User: A tyrosine juts from a helical face of heptaprenyl diphosphate synthase from Paenibacillus, and a 65-residue minibinder is modelled over it. What does this site want from a binder?

Target: MNSYRIPEMARKYMEYDMIQAHTDLPHFPEFRTRLLYAFLSRHSTLSGYSELFSLVTSLVQIGMDTHDLVSITNNDKEMKAARSRQLKVLAGDYFSSRFYYLLSHAEQVDLVGVLSNAICEVNRLKLNLYQLMKQLKMTADDYINQVVEVRTRLYMAFAGFMEDSLHSAWPEILNLFTQCEVILQEISRSETAQQYRDSWGYWHILQQATKEECRHMQADEPDLSKLRSIWLKYKITPQLYQMLNVCMKQLQDKLQTLESKELGKELLSIGEPFMRYLSTPKALEEI

Starting binder: SLKDEVANAVSKLGLSKENQKKLTKYILEYLYSQKKYKRYQRGDEGIDELFRFHVDFFLKFLQMP

Modelled complex:
């Protein structure tokens, strides 16, 4: 089994001089890329492409994520903000262009078509998600499902390449890992950042709370003490930990059904960070 | 036109005529998909200028080894 080196290979693109000097970049899509590499490395005829396909897919994902930062950071109309927007567009263009360039020169233009269609699908899913949020039509259950779908869609394009029992296993395992990652992000938003708007907790509270509480949650500048009080009243953080526990159990059960016990152990090792959150003694720990 | 700009950039990649046609189509679909999503996310203000910037640099980078 070849060693997993995709983050190292991607680093030289992310450290391209003009980009590195002038903009913040998103995190490398570690879990999805490790999963893809592990599955492609076991392919009877495509294992020689496992590094190339994992690399270019991660670069496209980073490109899309970089372009999403442009939308988040456009609140400031100053000259520094305009330059930062341009650099993020340029960085995202560089990463995305490497996908088209590298696959075309590897004579994989039909694969370019498959993945390019997946990119268009990601854009459609993001548009739908954004529309539901803007219209206040998002539900807490739909939020998790739709965020997972957005995050997995690009990597899901490889489902048709997976062989035998891995053909059905890839979509399930990719979704379960990604769901764990999304729930962890929501826990982080609940515990360490005041980024409550459009979170799982936000949508859950809008569905369950009184009109006064909902008005407070929707205010432009809410009282943070009262916001925290509402958050605790509706037990948002304990519910997120319970959701993570359920998701991890489902993942562990699925991994034990794999024909390859070696693959199952490798994937459990990839999932170890999720287990740390379940075993941490915290004041909010319930069930 | 944007199709002509993309076709010209793709023609410099050393691909067969069939693959140039395919890649041109895929890139056009990608670029328009990006514009539509960004218009929804950011609104209409300045989107044509941002899109022009995006096209110029994407095509420049596409041609770089």
């Amino acid at each position: 089994m070849n060693s997993y080196r995709i983050p190292e290979m991607a680093r030289k693109y992310m450290e391209y001089d003009m980009i590195q000097a002038h903009t913040d970049l998103p995190h490398f899509p570690e879990f999805r890329t490790r999963l893809l590499y592990a599955f492609l490395s076991r392919h009877s005829t495509l294992s020689g492409y496992s590094e190339l396909f994992s690399l270019v897919t991660s670069l496209v994902q980073i490109g899309m994520d970089t372009h999403d930062l442009v939308s988040i950071t456009n609140n400031d109309k100053e000259m520094k903000a305009a330059r930062s927007r341009q650099l993020k567009v340029l960085a995202g263009d560089y990463f995305s262009s490497r996908f088209y360039y590298l696959l075309s020169h590897a004579e994989q233009v039909d694969l370019v078509g498959v993945l390019s269609n997946a990119i268009c699908e990601v854009n459609r899913l993001k548009l739908n998600l954004y529309q539901l949020m803007k219209q206040l039509k998002m539900t807490a259950d739909d939020y998790i499902n739709q965020v997972v779908e957005v995050r997995t869609r690009l990597y899901m394009a490889f489902a048709g390449f997976m062989e035998d029992s891995l053909h059905s296993a890839w979509p399930e395992i990719l979704n379960l890992f990604t769901q764990c990652e999304v729930i962890l992000q929501e826990i982080s938003r609940s515990e360490t950042a005041q980024q409550y708007r459009d979170s799982w907790g936000y949508w859950h509270i809008l569905q369950q709370a009184t009109k006064e509480e909902c008005r407070h949650m929707q205010a432009d500048e809410p009282d943070l003490s009262k916001l925290r009080s509402i958050w605790l009243k509706y037990k948002i953080t304990p519910q997120l930990y319970q959701m993570l526990n359920v998701c991890m159990k489902q993942l562990q059960d699925k991994l034990q059904t794999l024909e390859s016990k070696e693959l199952g152990k490798e994937l459990l090792s990839i999932g170890e960070p999720f287990m740390r959150y379940l075993s941490t003694p915290k004041a909010l720990e319930e069930i | 036109s944007l199709k002509d700009e993309v076709a010209n950039a793709v023609s410099k990649l050393g691909l067969s005529k069939e693959n140039q046609k395919k890649l041109t189509k895929y890139i056009l679909e990608y670029l328009y998909s990006q514009k539509k999503y960004k218009r929804y996310q950011r609104g209409d203000e300045g989107i044509d200028e941002l899109f022009r910037f995006h096209v110029d640099f994407f095509l420049k980078f596409l041609q770089m080894p």

Reply: We can compare each mutant with the running best, initially this binder. Every structure and outcome here comes from prediction, and none has been measured.

User: What happens with L13→D in the binder's first helix, S33→E in its second and L62→A in its third?

Reply: Together they are predicted to destabilize the complex. Binder A62 no longer reaches that tyrosine, target Y100. Position 13 shifts from target Y101 to H105, and E33 lacks serine's hydrogen bond to target N123. Any of these could contribute.

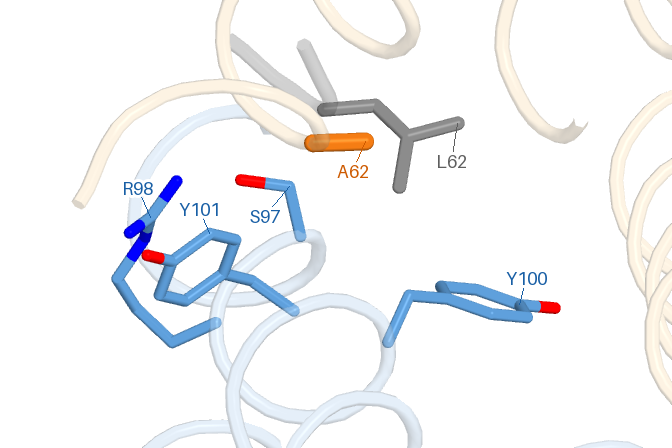
L62→A near target Y100 and Y101, with the old side chain gray, the new one orange and target residues blue. Here and below, any dashes link polar atoms that lie close in one sampled model; the description keeps to bonds found in a majority of the models.

User: And F58→Y, in the third helix?

Reply: That is a large predicted loss. The ring still lies against target D93, S96, S97 and Y100, and adds a hydrogen bond to the S96 backbone. However, binder L13 loses target Y101 and binder Y30 loses target Y100. Making room for the hydroxyl may disturb the surrounding fit.

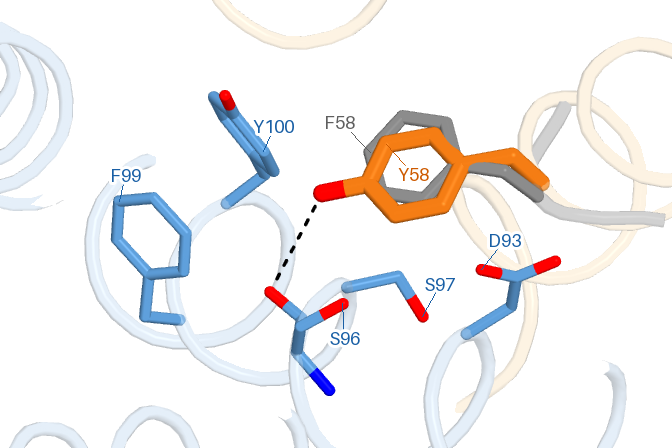
F58→Y among target D93, S96, S97 and Y100.

User: What about F61→L, a turn further along?

Reply: It is predicted to be deleterious. Leucine keeps contact with target D93 and Y94 and the backbone hydrogen bond to R98, but falls short of L90. The aromatic ring probably spans this patch better.

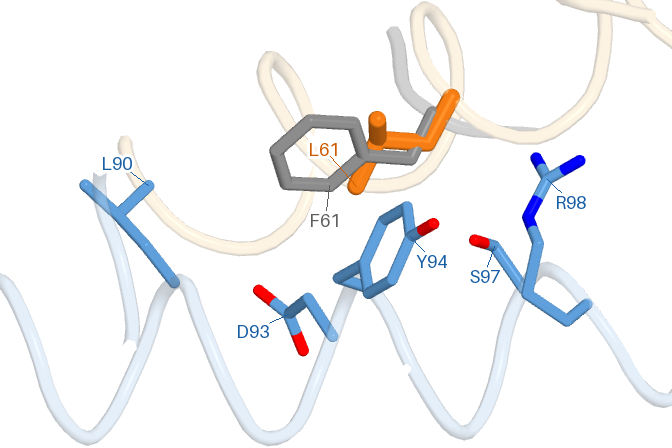
F61→L beside target L90, D93 and Y94.

User: How does Q41→S fare, late in the second helix?

Reply: The substitution is predicted to be neutral and is not kept. Either residue makes a backbone hydrogen bond with target Y130, which may explain why the side chain matters little.

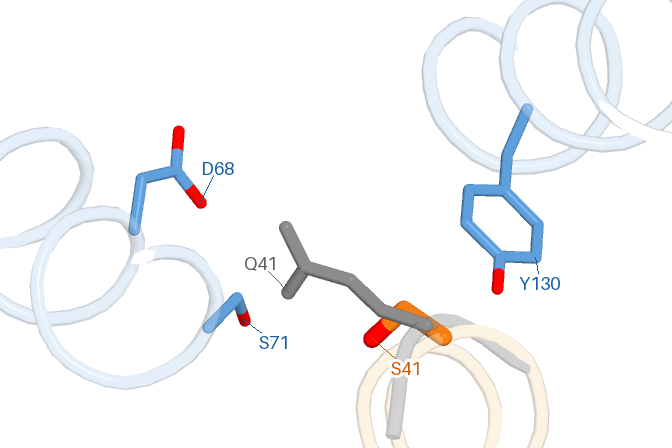
Q41→S near target Y130.

User: Suppose L13→Y comes with L15→F in the following loop and E29→D in the second helix?

Reply: The result is a predicted loss. Binder Y13 trades target Y101 for H105, F15 stays against target S104, and D29, like the glutamate, only grazes target C120. The larger rings may fit this edge poorly, though no substitution is isolated.

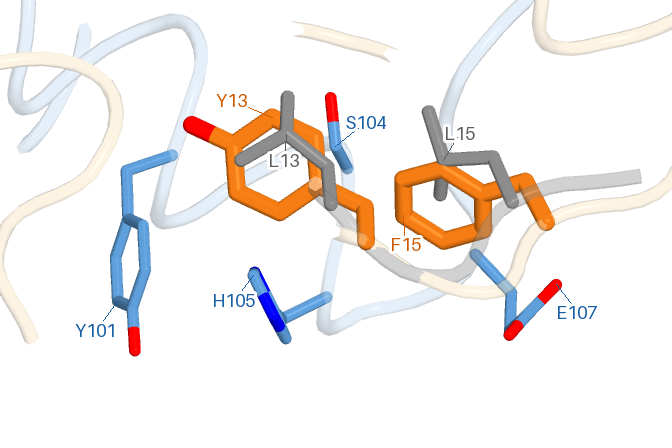
L13→Y and L15→F near target Y101, S104 and H105.

User: What does S33→Q do?

Reply: It is predicted to destabilize the complex. Glutamine still touches target C120 but gives up the hydrogen bond to N123, and binder Y26 loses its backbone hydrogen bond with target S116. Although polar, glutamine may be too long to bond where serine does.

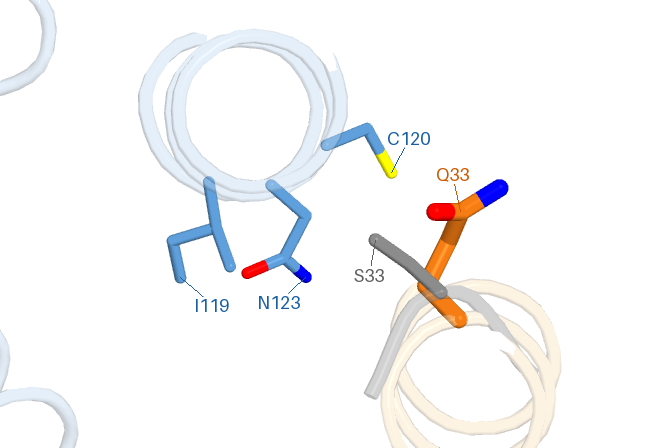
S33→Q beside target C120 and N123.

User: And S33→L?

Reply: Leucine is also a predicted loss. It rests against target C120 and N123, but its side chain cannot hydrogen-bond. The bonds from binder Q34 to target N123 and binder Y26 to target S116 vanish too. This spot seems to suit a small polar residue.

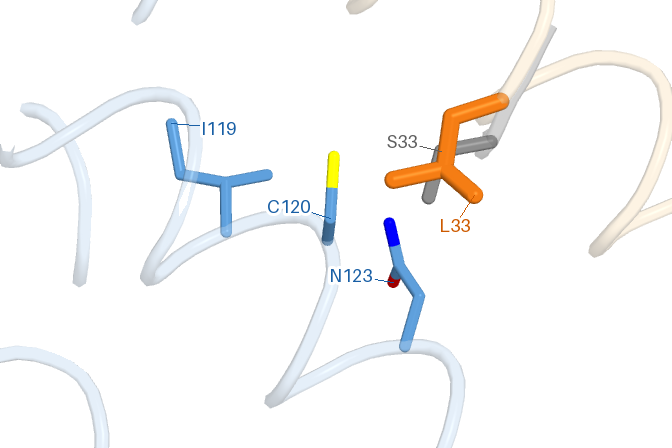
S33→L beside target I119, C120 and N123.

User: What about K22→S and K38→R in the second helix, with F58→L?

Reply: This mutant is predicted to be strongly deleterious. Binder S22 forfeits the salt bridge to target D110, while R38 adds one to target D68. Binder L58 retains target S97 and Y100 but loses D93 and S96. The missing ring is a plausible cause, though the lost salt bridge could matter too.

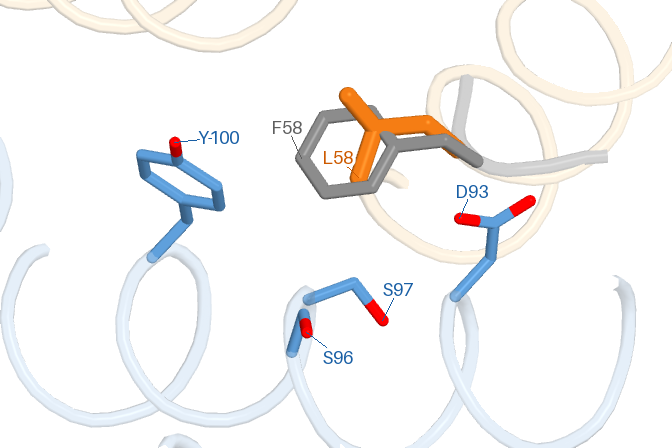
F58→L among target D93, S96, S97 and Y100.

User: And F58→E alone?

Reply: It is predicted to destabilize the complex greatly. Glutamate hydrogen-bonds to target S96, but abandons the ring's packing and brings a negative charge close to target D93. Taken with the other variants here, this suggests a pocket matched to phenylalanine's size and nonpolar surface.

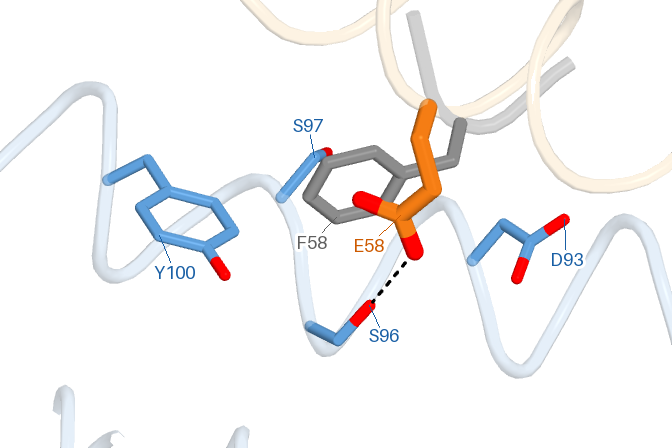
F58→E near target D93, S96 and Y100.

User: How does K38→F do?

Reply: It is a predicted gain and becomes the running best. Lysine's hydrogen bond to the target H67 backbone goes, but the ring lies against both H67 and V70, apparently a good nonpolar fit. Nearby, binder Y40 gains contact with target K134 and a hydrogen bond to the Q131 backbone, although binder Y30 loses its bond to target S96.

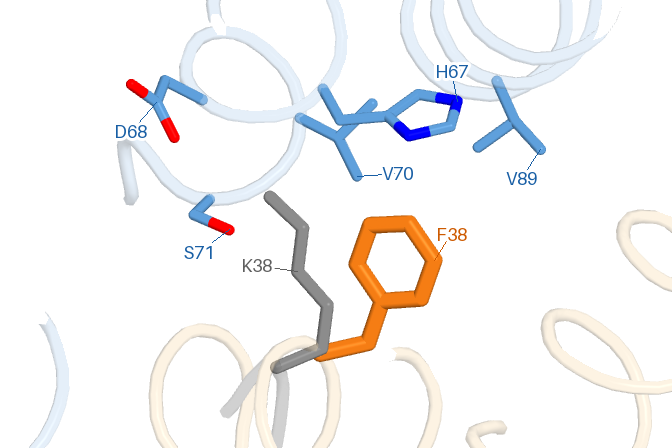
K38→F beside target H67 and V70.

User: With binder F38 in place, what does F61→Q do?

Reply: Glutamine is predicted to be deleterious. It keeps target Y94 and the backbone bond to R98 but lets go of L90 and D93. As with leucine, the likely problem is covering less surface than the ring.

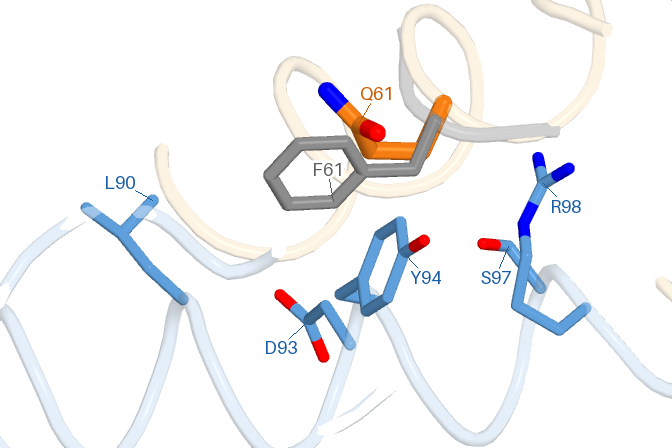
F61→Q near target L90, D93 and Y94.

User: What about E29→L?

Reply: No real change is predicted, so the running best stands. Glutamate only brushes target C120, and leucine only brushes N117 and C120, as fits a position on the rim.

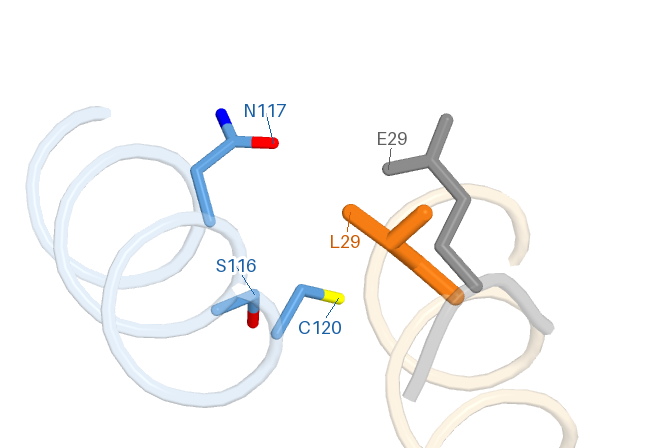
E29→L near target N117 and C120.

User: And Y40→F in the second helix, with E45→D and M64→I in the binder's loops?

Reply: The combination is predicted to be neutral and is not carried forward. Binder F40 loses target K134 and the Q131 backbone bond, but stays against L127, Y130 and Q131, so the ring may matter more than its hydroxyl. Position 45 has no lasting contact either way, and position 64 keeps its backbone bond to target R98.

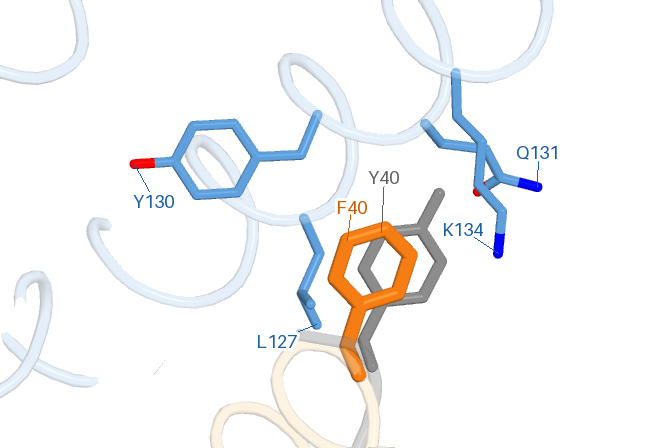
Y40→F beside target L127, Y130, Q131 and K134.

User: What comes of Y30→M, S33→Q and K36→M, all in the second helix?

Reply: They bring a large predicted loss. Binder M30 keeps target Y100 but loses I119, Q33 drops the bond to target N123, and M36 leaves target L127. Binder Q34 also loses its bonds to target H67 and N123. S33→Q is unfavorable alone in the starting binder, so it probably bears some of the cost.

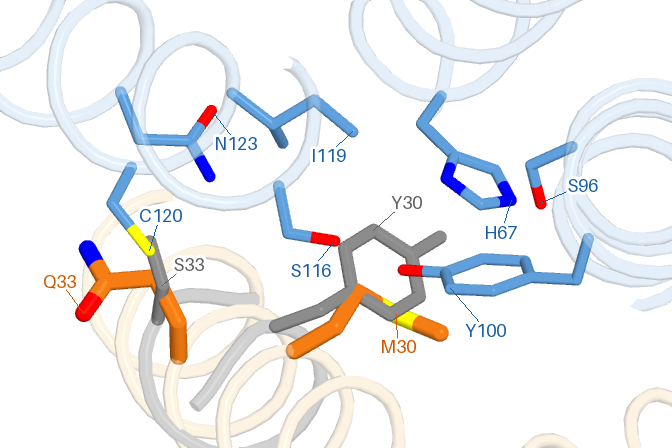
Y30→M and S33→Q near target Y100, I119, C120 and N123.

User: How about E29→L and Y37→K in the second helix, with F57→S in the third?

Reply: These are predicted to stabilize the complex, and all are kept. Binder K37 replaces tyrosine's hydrogen bond to target D68 with a salt bridge and bonds to the backbone of target M64, despite approaching the positive K126. Binder S57 exchanges packing against target L90 for a hydrogen bond to D93. Binder L29 remains peripheral and is neutral alone, so the gain probably comes from position 37, 57 or both.

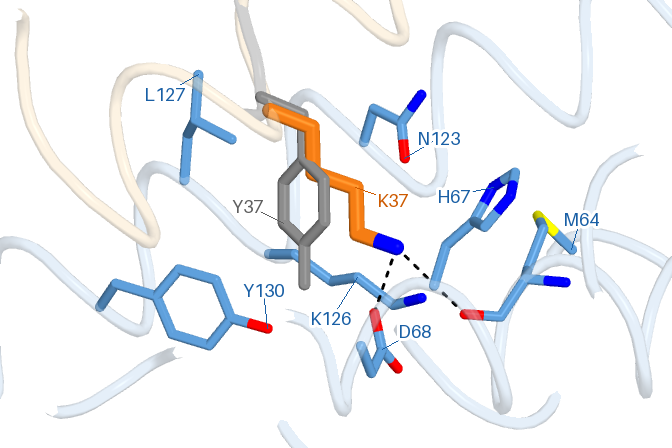
Y37→K among target M64, D68, N123 and K126.

User: Which design is best overall?

Reply: The one carrying E29→L, Y37→K, K38→F and F57→S, a large predicted gain over the start.

Final binder: SLKDEVANAVSKLGLSKENQKKLTKYILLYLYSQKKKFRYQRGDEGIDELFRFHVDSFLKFLQMP

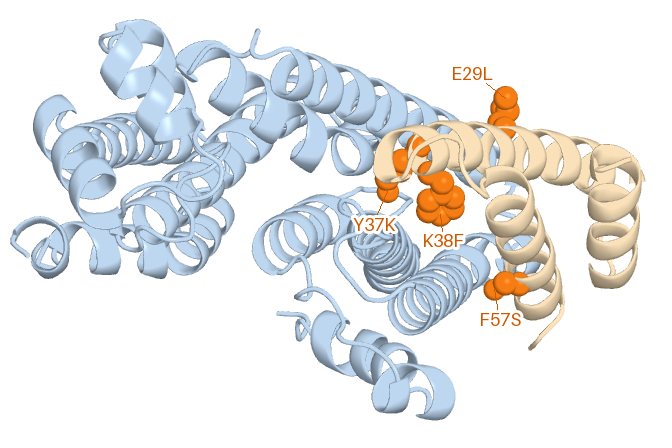
The final complex, with the target pale blue, the binder pale orange and side chains that differ from the start as orange spheres.

User: So what does this target want?

Reply: In the binder's third helix, the predictions favor phenylalanine at 58, against target S96, S97 and Y100, and at 61, across target L90 and Y94. The acidic target D93 takes hydrogen bonds from binder H54 and S57.

In the second helix, they favor a small hydrogen-bonding serine at 33 facing target N123, a nonpolar ring at 38 against target H67 and V70, and lysine at 37 beside target D68, though K37 and S57 are supported only jointly. Binder K22, Y30 and Q34 supply a salt bridge, aromatic packing and hydrogen bonds respectively, but their individual worth is untested. Positions 29, 40, 41, 45 and 64 tolerate at least some change.

The predictions argue against longer side chains at 33, against removing the ring at 61 and, most strongly, against a hydroxyl or negative charge at 58.